The binder covers a patch built from two neighbouring features of a NUMOD4 domain-containing protein from Pseudomonadaceae. One is a helical turn with flanking loops, carrying arginines and a tyrosine, with aspartates close by. The other is a pair of strands joined by a short loop.

Target sequence: MTTPAENITKEGIEVKPGQVWEDLDKRGYGRQCKVMSIEDGKANMQHYARGRLGSKTTVSIRRMHTHSTGWKLVSQ

The binder is a nanobody, starting from this sequence: QVQLQESGGGLVQPGSSLRLSCAASGFTFSKYNMHWVRQAPGKGPEWVSIIWGNEGFDNYATSVKGRFSISRDNPSKTLYLQMNSLRPEDSAVYYCARGNNPNDPYGHPGGDFKYRGQGTQVTVSS

This is the structural model for those sequences.
Amino acid sequence: MTTPAENITKEGIEVKPGQVWEDLDKRGYGRQCKVMSIEDGKANMQHYARGRLGSKTTVSIRRMHTHSTGWKLVSQ
Amino acid sequence: QVQLQESGGGLVQPGSSLRLSCAASGFTFSKYNMHWVRQAPGKGPEWVSIIWGNEGFDNYATSVKGRFSISRDNPSKTLYLQMNSLRPEDSAVYYCARGNNPNDPYGHPGGDFKYRGQGTQVTVSS
Repeated sequence: MTTPAENITKEGIEVKPGQVWEDLDKRGYGRQCKVMSIEDGKANMQHYARGRLGSKTTVSIRRMHTHSTGWKLVSQ
Repeated sequence: QVQLQESGGGLVQPGSSLRLSCAASGFTFSKYNMHWVRQAPGKGPEWVSIIWGNEGFDNYATSVKGRFSISRDNPSKTLYLQMNSLRPEDSAVYYCARGNNPNDPYGHPGGDFKYRGQGTQVTVSS
């Protein structure tokens, strides 16, 4: 099983399409976003709630950690 | 001129419901995220809820989730907060607030909302 290191967070979580993550930055007001694709060490995500997809955002996987203004894996 | 005017506050007993309204004017209401923020005496502002402009997603502070419901009516440029199962700790001045920028997926930082009304007092007392 070979996963590019750039797709693994600093906390050792492999980021994959279908996962839902919560924005820990207070400016995101607890929004949850679903990973749609992975490209060049970045997760292409969309706002996700109640089965609906919304606005797009792209996050560097290196910033998807639970410290400070990072991100928290919620499902899958 | 951005104007926001809250109404619907009052003095109620624990367990009661109240519905707050916020009349907005001076901007394209549907393009902006809207928030409720509250401030109790001697405390800093506490964010309560957001409703995002474009897709109508919403979210809540943990302390009110399941009890409060935010909604908006874009044609009438009105924001609402339905508050159920009120508790003494919900006592505060409630402000509606507009996000700083149109079509902003993130919203505005915490309790430093540039555009907010004068507030409406909610007092929950046994």

Every structure and outcome here is a computer prediction, and none comes from an experiment. Residues are numbered sequentially along each chain, without an antibody numbering scheme.

At the start, the binder's His35, Trp47, Ile50, Trp52 and Phe113 gather around target Tyr29. Its CDR2 loop lies along the target's strands, while CDR3 meets the helical turn. Each trial adds mutations to the template, meaning the best design so far, and is judged against it.

## Trial 1: positions 50 and 52

Two CDR2 mutations come together: isoleucine 50 to phenylalanine and tryptophan 52 to tyrosine. Both original residues rest against target Tyr29, and Trp52 also meets target Arg31 and His47.

The variant is far less likely to bind, by the model, and the template stays. No reliable pose emerges. Crowding around Tyr29 or loss of the broad tryptophan ring could be responsible.

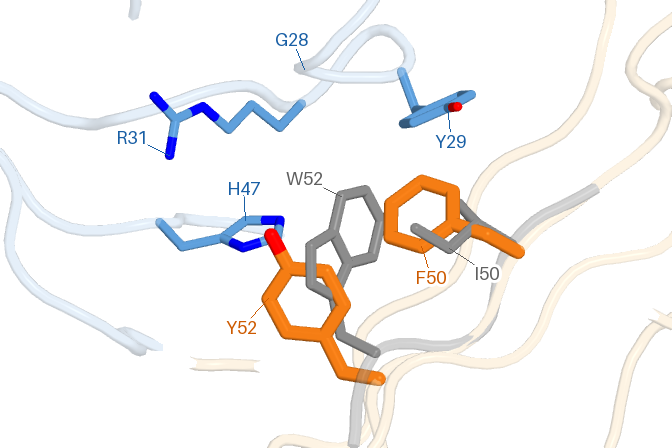
Isoleucine 50 to phenylalanine and tryptophan 52 to tyrosine, overlaid on the earlier pose, with old side chains gray, new ones orange, and target Tyr29, Arg31 and His47 blue. In every panel, a dashed line is a polar contact in that particular model; the text follows the consensus of the predictions, so the two can differ.

## Trial 2: position 56

The mutation is glycine 56 to aspartate, at a CDR2 position that only grazes target Arg50.

The calculation disfavors it. Although an acid near an arginine looks attractive, the binder cannot be placed with confidence. The loop may need a backbone shape that glycine adopts more easily.

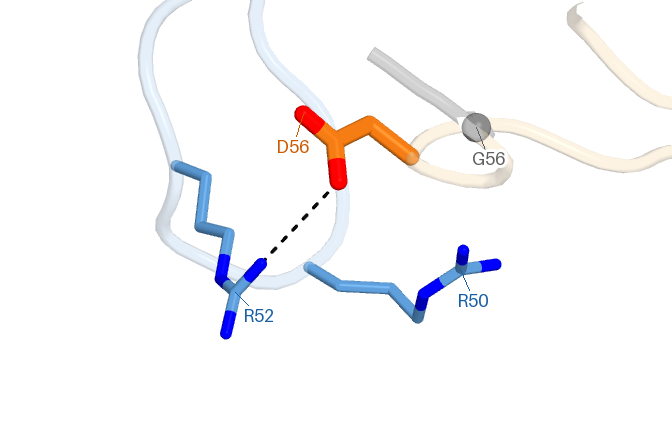
Glycine 56 to aspartate, with target Arg50 and Arg52.

## Trial 3: positions 52 and 55

This trial pairs tryptophan 52 to valine with glutamate 55 to threonine. The tryptophan spans target Tyr29, Arg31 and His47. The glutamate lies against target Gly54 and hydrogen bonds to target Ser55, while its backbone bonds to target Arg52.

The pair is predicted to weaken binding greatly. There is no dependable pose to inspect, and this trial alone cannot divide the blame.

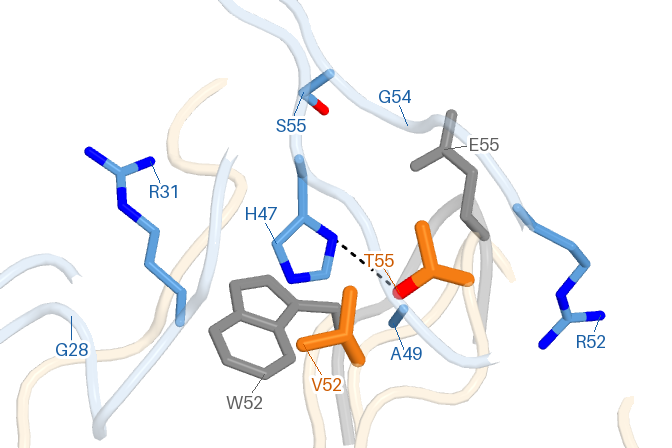
Tryptophan 52 to valine and glutamate 55 to threonine, with target Arg31, His47, Arg52 and Ser55.

## Trial 4: position 52

Now tryptophan 52 to valine comes alone, replacing the ring that touches target Tyr29, Arg31 and His47.

The modelled interface deteriorates sharply, again leaving the pose uncertain. Valine does this without any change at position 55, probably because it is too short to bridge those target residues.

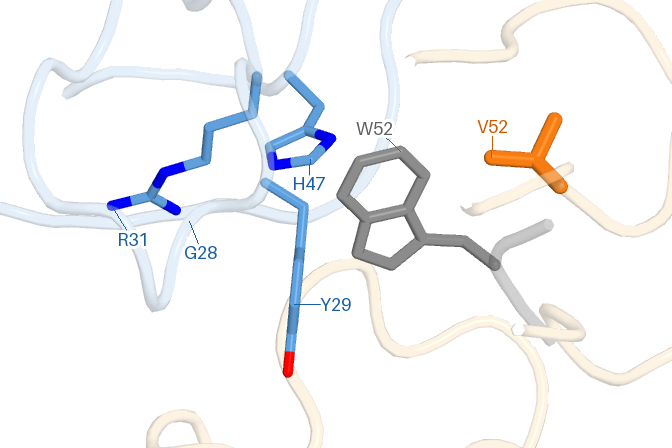
Tryptophan 52 to valine, with target Tyr29, Arg31 and His47.

## Trial 5: positions 55 and 57

Glutamate 55 to tyrosine is combined with phenylalanine 57 to leucine. The glutamate contacts target Arg52, Gly54 and Ser55, and the phenylalanine lies across target His47, Arg52, Leu53 and Gly54.

The calculation favors the pair, which enters the template. Leu57 keeps the phenylalanine's partners and adds target Tyr48 and Ala49. Tyr55 rests on target Gly54 and Ser55 and retains the backbone bond to target Arg52, which binder Gly56 now bonds too. Leucine may fit the strands more snugly, though neither mutation is tested alone.

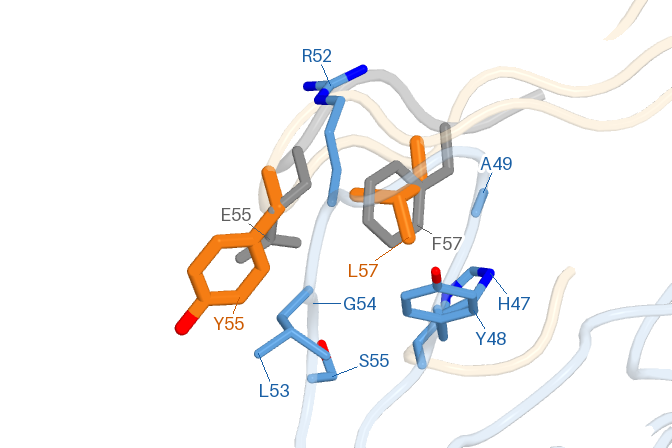
Glutamate 55 to tyrosine and phenylalanine 57 to leucine, with target His47, Tyr48, Ala49, Arg52 and Ser55.

## Trial 6: position 52

Next is tryptophan 52 to threonine. In this template, the tryptophan leans on target Arg31 and His47.

Binding becomes much less likely, by the model, and no trustworthy pose is found. Threonine is about the size of valine but polar, so their shared result points to lost size and reach.

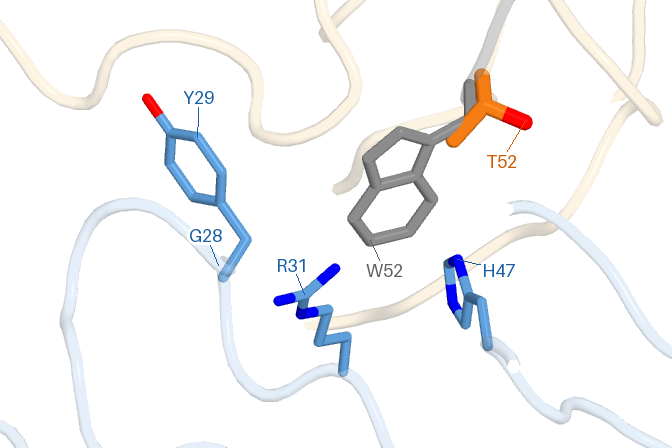
Tryptophan 52 to threonine, with target Tyr29, Arg31 and His47.

## Trial 7: positions 106 and 108

In CDR3, the mutations are tyrosine 106 to lysine and histidine 108 to proline. The tyrosine covers target Asp25, Arg27, Gly28 and Arg31, while the histidine only brushes target Arg27 and Tyr29.

The modelled interface improves, and both are carried forward. Lys106 forms salt bridges with target Asp23 and Asp25, though it sits near the like charges of Arg27 and Arg31. Pro108 makes only light contact, and binder Phe113 leaves target Tyr29. The gain could come from the salt bridges or from proline stiffening the loop.

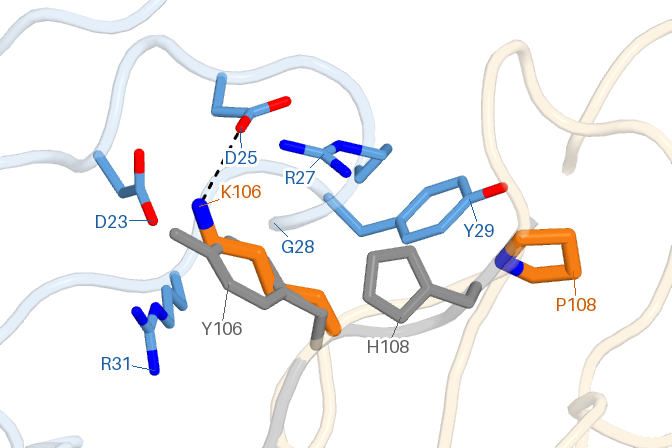
Tyrosine 106 to lysine and histidine 108 to proline, with target Asp23, Asp25, Arg27, Tyr29 and Arg31.

## Trial 8: position 57

Leucine 57 to lysine changes a side chain seated on target His47, Tyr48, Ala49 and Arg52.

This is strongly disfavored by the calculation, which settles on no convincing pose. A positive charge probably suits this spot poorly, since it would shed water to sit beside a target arginine.

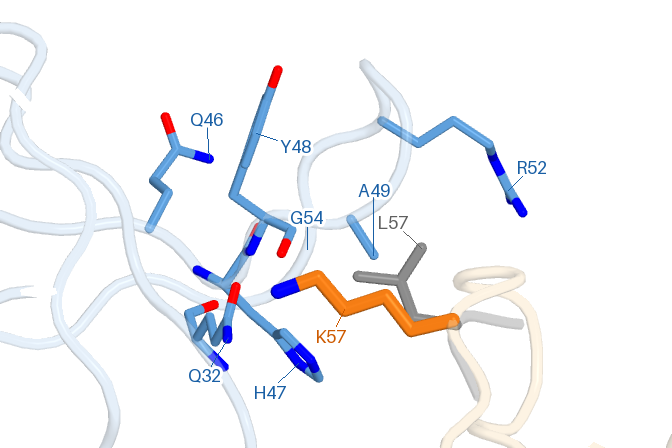
Leucine 57 to lysine, overlaid on the earlier pose, with target His47, Tyr48, Ala49 and Arg52.

## Trial 9: position 52

Here tryptophan 52 to tyrosine is tried by itself. The template's tryptophan contacts target Tyr29, Arg31 and His47.

The swap is predicted to weaken binding. Tyr52 keeps His47 and hydrogen bonds to the backbone of target Gly28, and binder Leu57 picks up target Leu53 and Gly54. However, the smaller ring loses Tyr29 and Arg31, and the new contacts apparently cannot compensate.

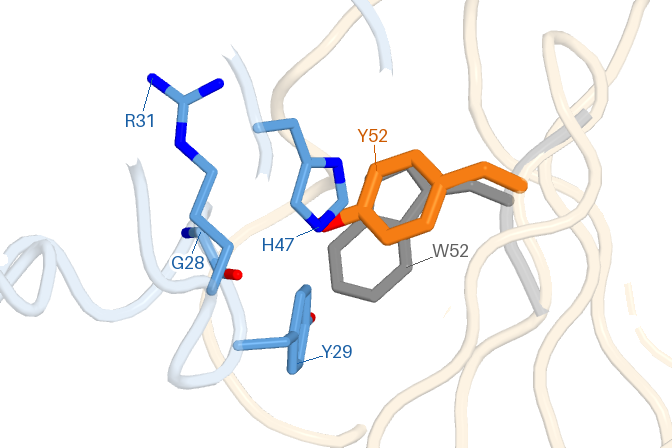
Tryptophan 52 to tyrosine, with target Gly28, Tyr29, Arg31 and His47.

## Trial 10: position 107

Glycine 107 to lysine alters a CDR3 residue whose backbone hydrogen bonds to the backbone of target Arg27.

By the model, the variant is less likely to bind. Lys107 finds no lasting partner, and neighbouring Lys106 loses its salt bridges, although binder Phe113 regains target Tyr29. Adding a side chain seems to shift this stretch of loop away from the target.

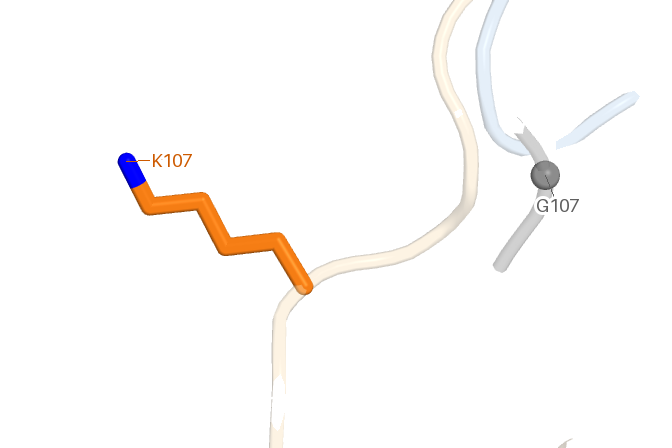
Glycine 107 to lysine, with the old binder overlaid on the new pose and no target residue near enough to draw.

## Trial 11: position 106

The mutation is lysine 106 to isoleucine. The lysine pairs with target Asp23 and Asp25 and lies against target Arg27.

The modelled interface deteriorates. Ile106 touches only Arg27. Any relief from charge repulsion is probably outweighed by losing the polar contacts, which a short hydrocarbon cannot replace.

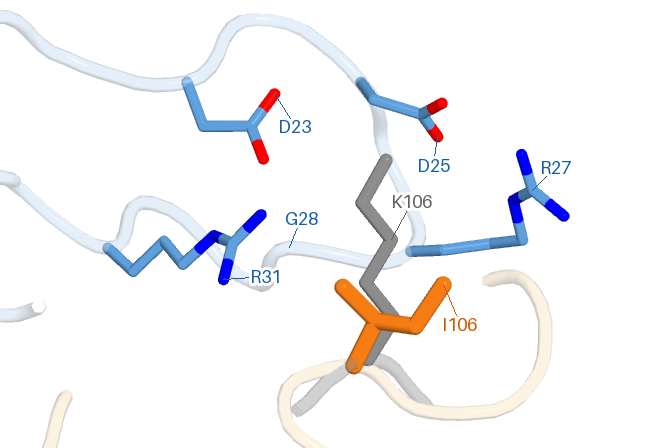
Lysine 106 to isoleucine, with target Asp23, Asp25, Arg27 and Arg31.

## Trial 12: position 56

Glycine 56 to glutamate changes a residue that here makes only glancing contact with target Arg52.

Predicted binding weakens. Glu56 holds no consistent contact, and binder Tyr55 loses its backbone bond to Arg52. As with aspartate, the likely cost is a disturbed CDR2 backbone.

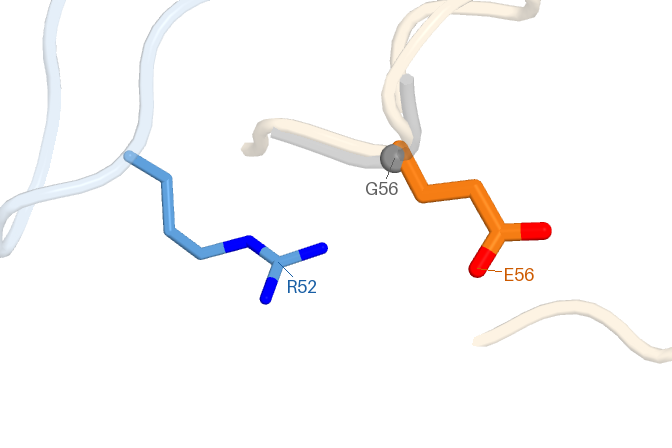
Glycine 56 to glutamate, with target Arg52.

## Trial 13: positions 55 and 110

Tyrosine 55 to serine comes with glycine 110 to asparagine. The tyrosine hydrogen bonds to target His47 and Ser55, covers target Gly54, and bonds through its backbone to target Arg52. The glycine, in CDR3, has no regular partner.

The calculation finds little difference, so the template is kept. The binder's new serine retains just the backbone bond, Asn110 skims target Lys26, and Lys106 gains contact with target Arg31. The contacts do not clearly explain why losing the ring is tolerated.

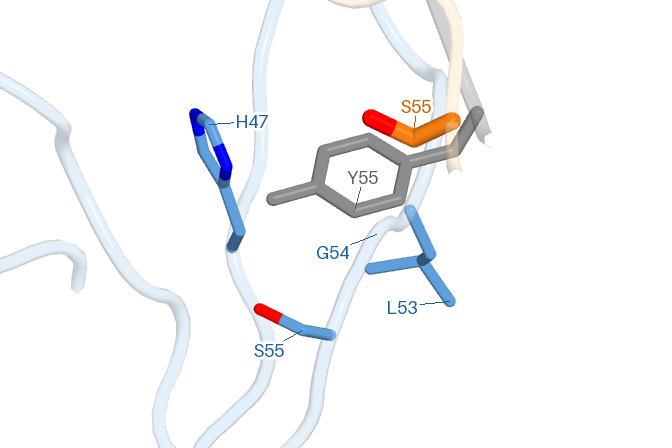
Tyrosine 55 to serine, with target His47, Gly54 and Ser55.

## Trial 14: position 55

Tyrosine 55 to aspartate replaces the same residue, with its contacts to target His47, Arg52, Gly54 and Ser55.

This mutation is predicted to strengthen binding and joins the template. Asp55 gives up the bond to Arg52 but keeps the other contacts and adds a hydrogen bond to the backbone of target Ser55. Binder Asn54 also bonds to that serine. A short carboxylate appears well placed to accept hydrogen bonds from these strands.

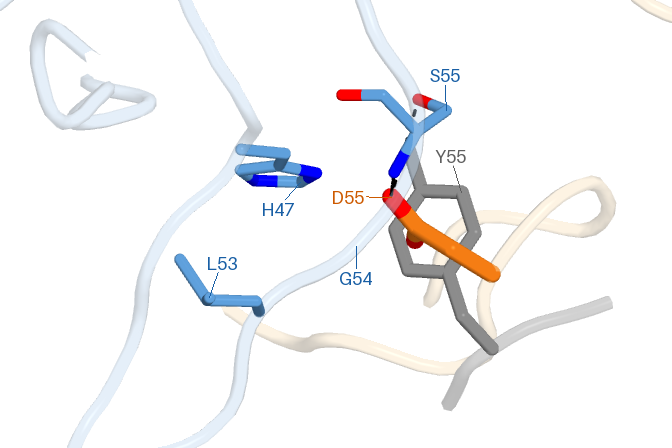
Tyrosine 55 to aspartate, with target His47, Gly54 and Ser55.

## Trial 15: positions 55 and 107

Aspartate 55 to serine is paired with glycine 107 to leucine. The aspartate bonds to target His47 and Ser55, and the glycine to the backbone of target Arg27.

The calculation heavily disfavors the combination. Only backbone bonds remain at these positions, from the serine to target Arg52 and from the leucine to target Tyr29. Binder Leu57 loses target Tyr48, and Lys106 loses its salt bridge to target Asp23. Both loops seem disturbed, though each mutation's share is unknown.

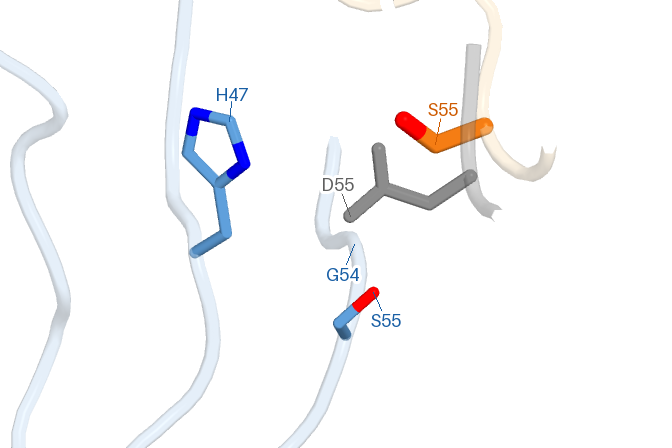
Aspartate 55 to serine, with target His47, Gly54 and Ser55.

## Trial 16: position 106

Lysine 106 to tyrosine restores the starting residue. The lysine bridges to target Asp23 and Asp25, close to the positive charges of target Arg27 and Arg31.

The variant is more likely to bind, by the model, and becomes the template. Tyr106 hydrogen bonds to Asp23 and Arg31 and spreads over these and target Asp25, Arg27 and Gly28. A neutral ring with a polar tip probably suits this mixed-charge patch better than lysine does. That hints that Pro108 helped in trial 7, although it is never tested alone.

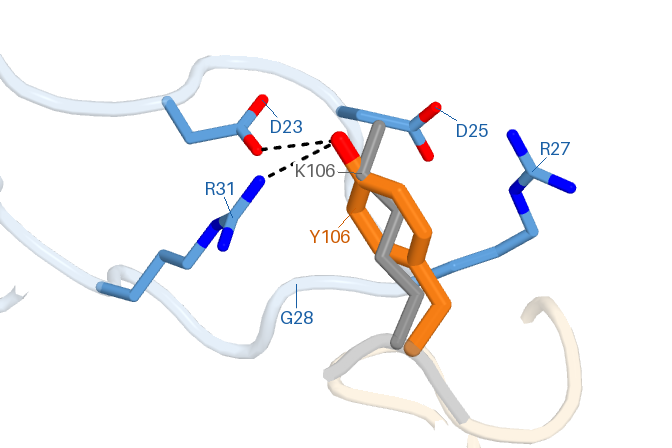
Lysine 106 to tyrosine, with target Asp23, Asp25, Arg27 and Arg31.

## The resulting design

The best design of the series is: QVQLQESGGGLVQPGSSLRLSCAASGFTFSKYNMHWVRQAPGKGPEWVSIIWGNDGLDNYATSVKGRFSISRDNPSKTLYLQMNSLRPEDSAVYYCARGNNPNDPYGPPGGDFKYRGQGTQVTVSS

It differs from the start by glutamate 55 to aspartate, phenylalanine 57 to leucine and histidine 108 to proline. The calculation favors it over the start by a wide margin and predicts its interface with confidence.

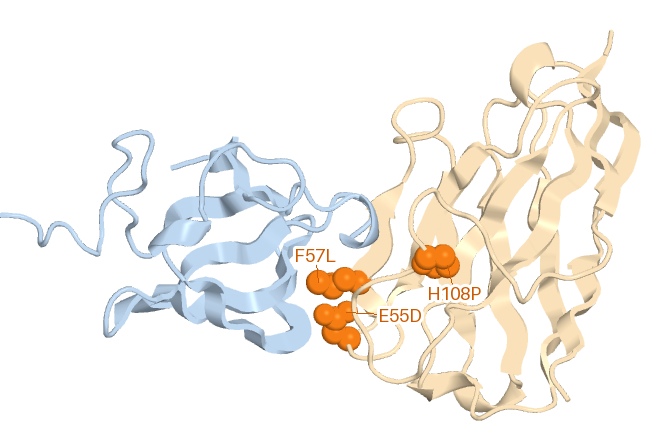
The whole final complex, with the target pale blue, the binder pale orange and side chains that differ from the start as orange spheres.

## What this target wants

The predictions favor a largely aromatic, hydrophobic cradle for target Tyr29, formed by binder His35, Trp47, Ile50, Trp52 and Phe113. Position 52 does best with tryptophan, which also reaches target Arg31 and His47. Tyrosine falls short there, and valine and threonine fall far shorter.

Along the target's strands, they favor a short hydrogen bond acceptor, aspartate, at binder position 55 and a nonpolar leucine at 57, where lysine should be avoided. Binder Asp58 pairs with target Arg50, and Asn59 bonds to the backbone of target Tyr29 and Gly30, though neither binder residue is varied.

In CDR3, the model prefers tyrosine at 106 to lysine, and lysine to isoleucine, suggesting a need for both broad contact and hydrogen bonding. Pro108 contributes a backbone bond to target Tyr29. Finally, the predictions favor keeping glycine at binder positions 56 and 107, where the backbone makes the contact and every variant with an added side chain is disfavored.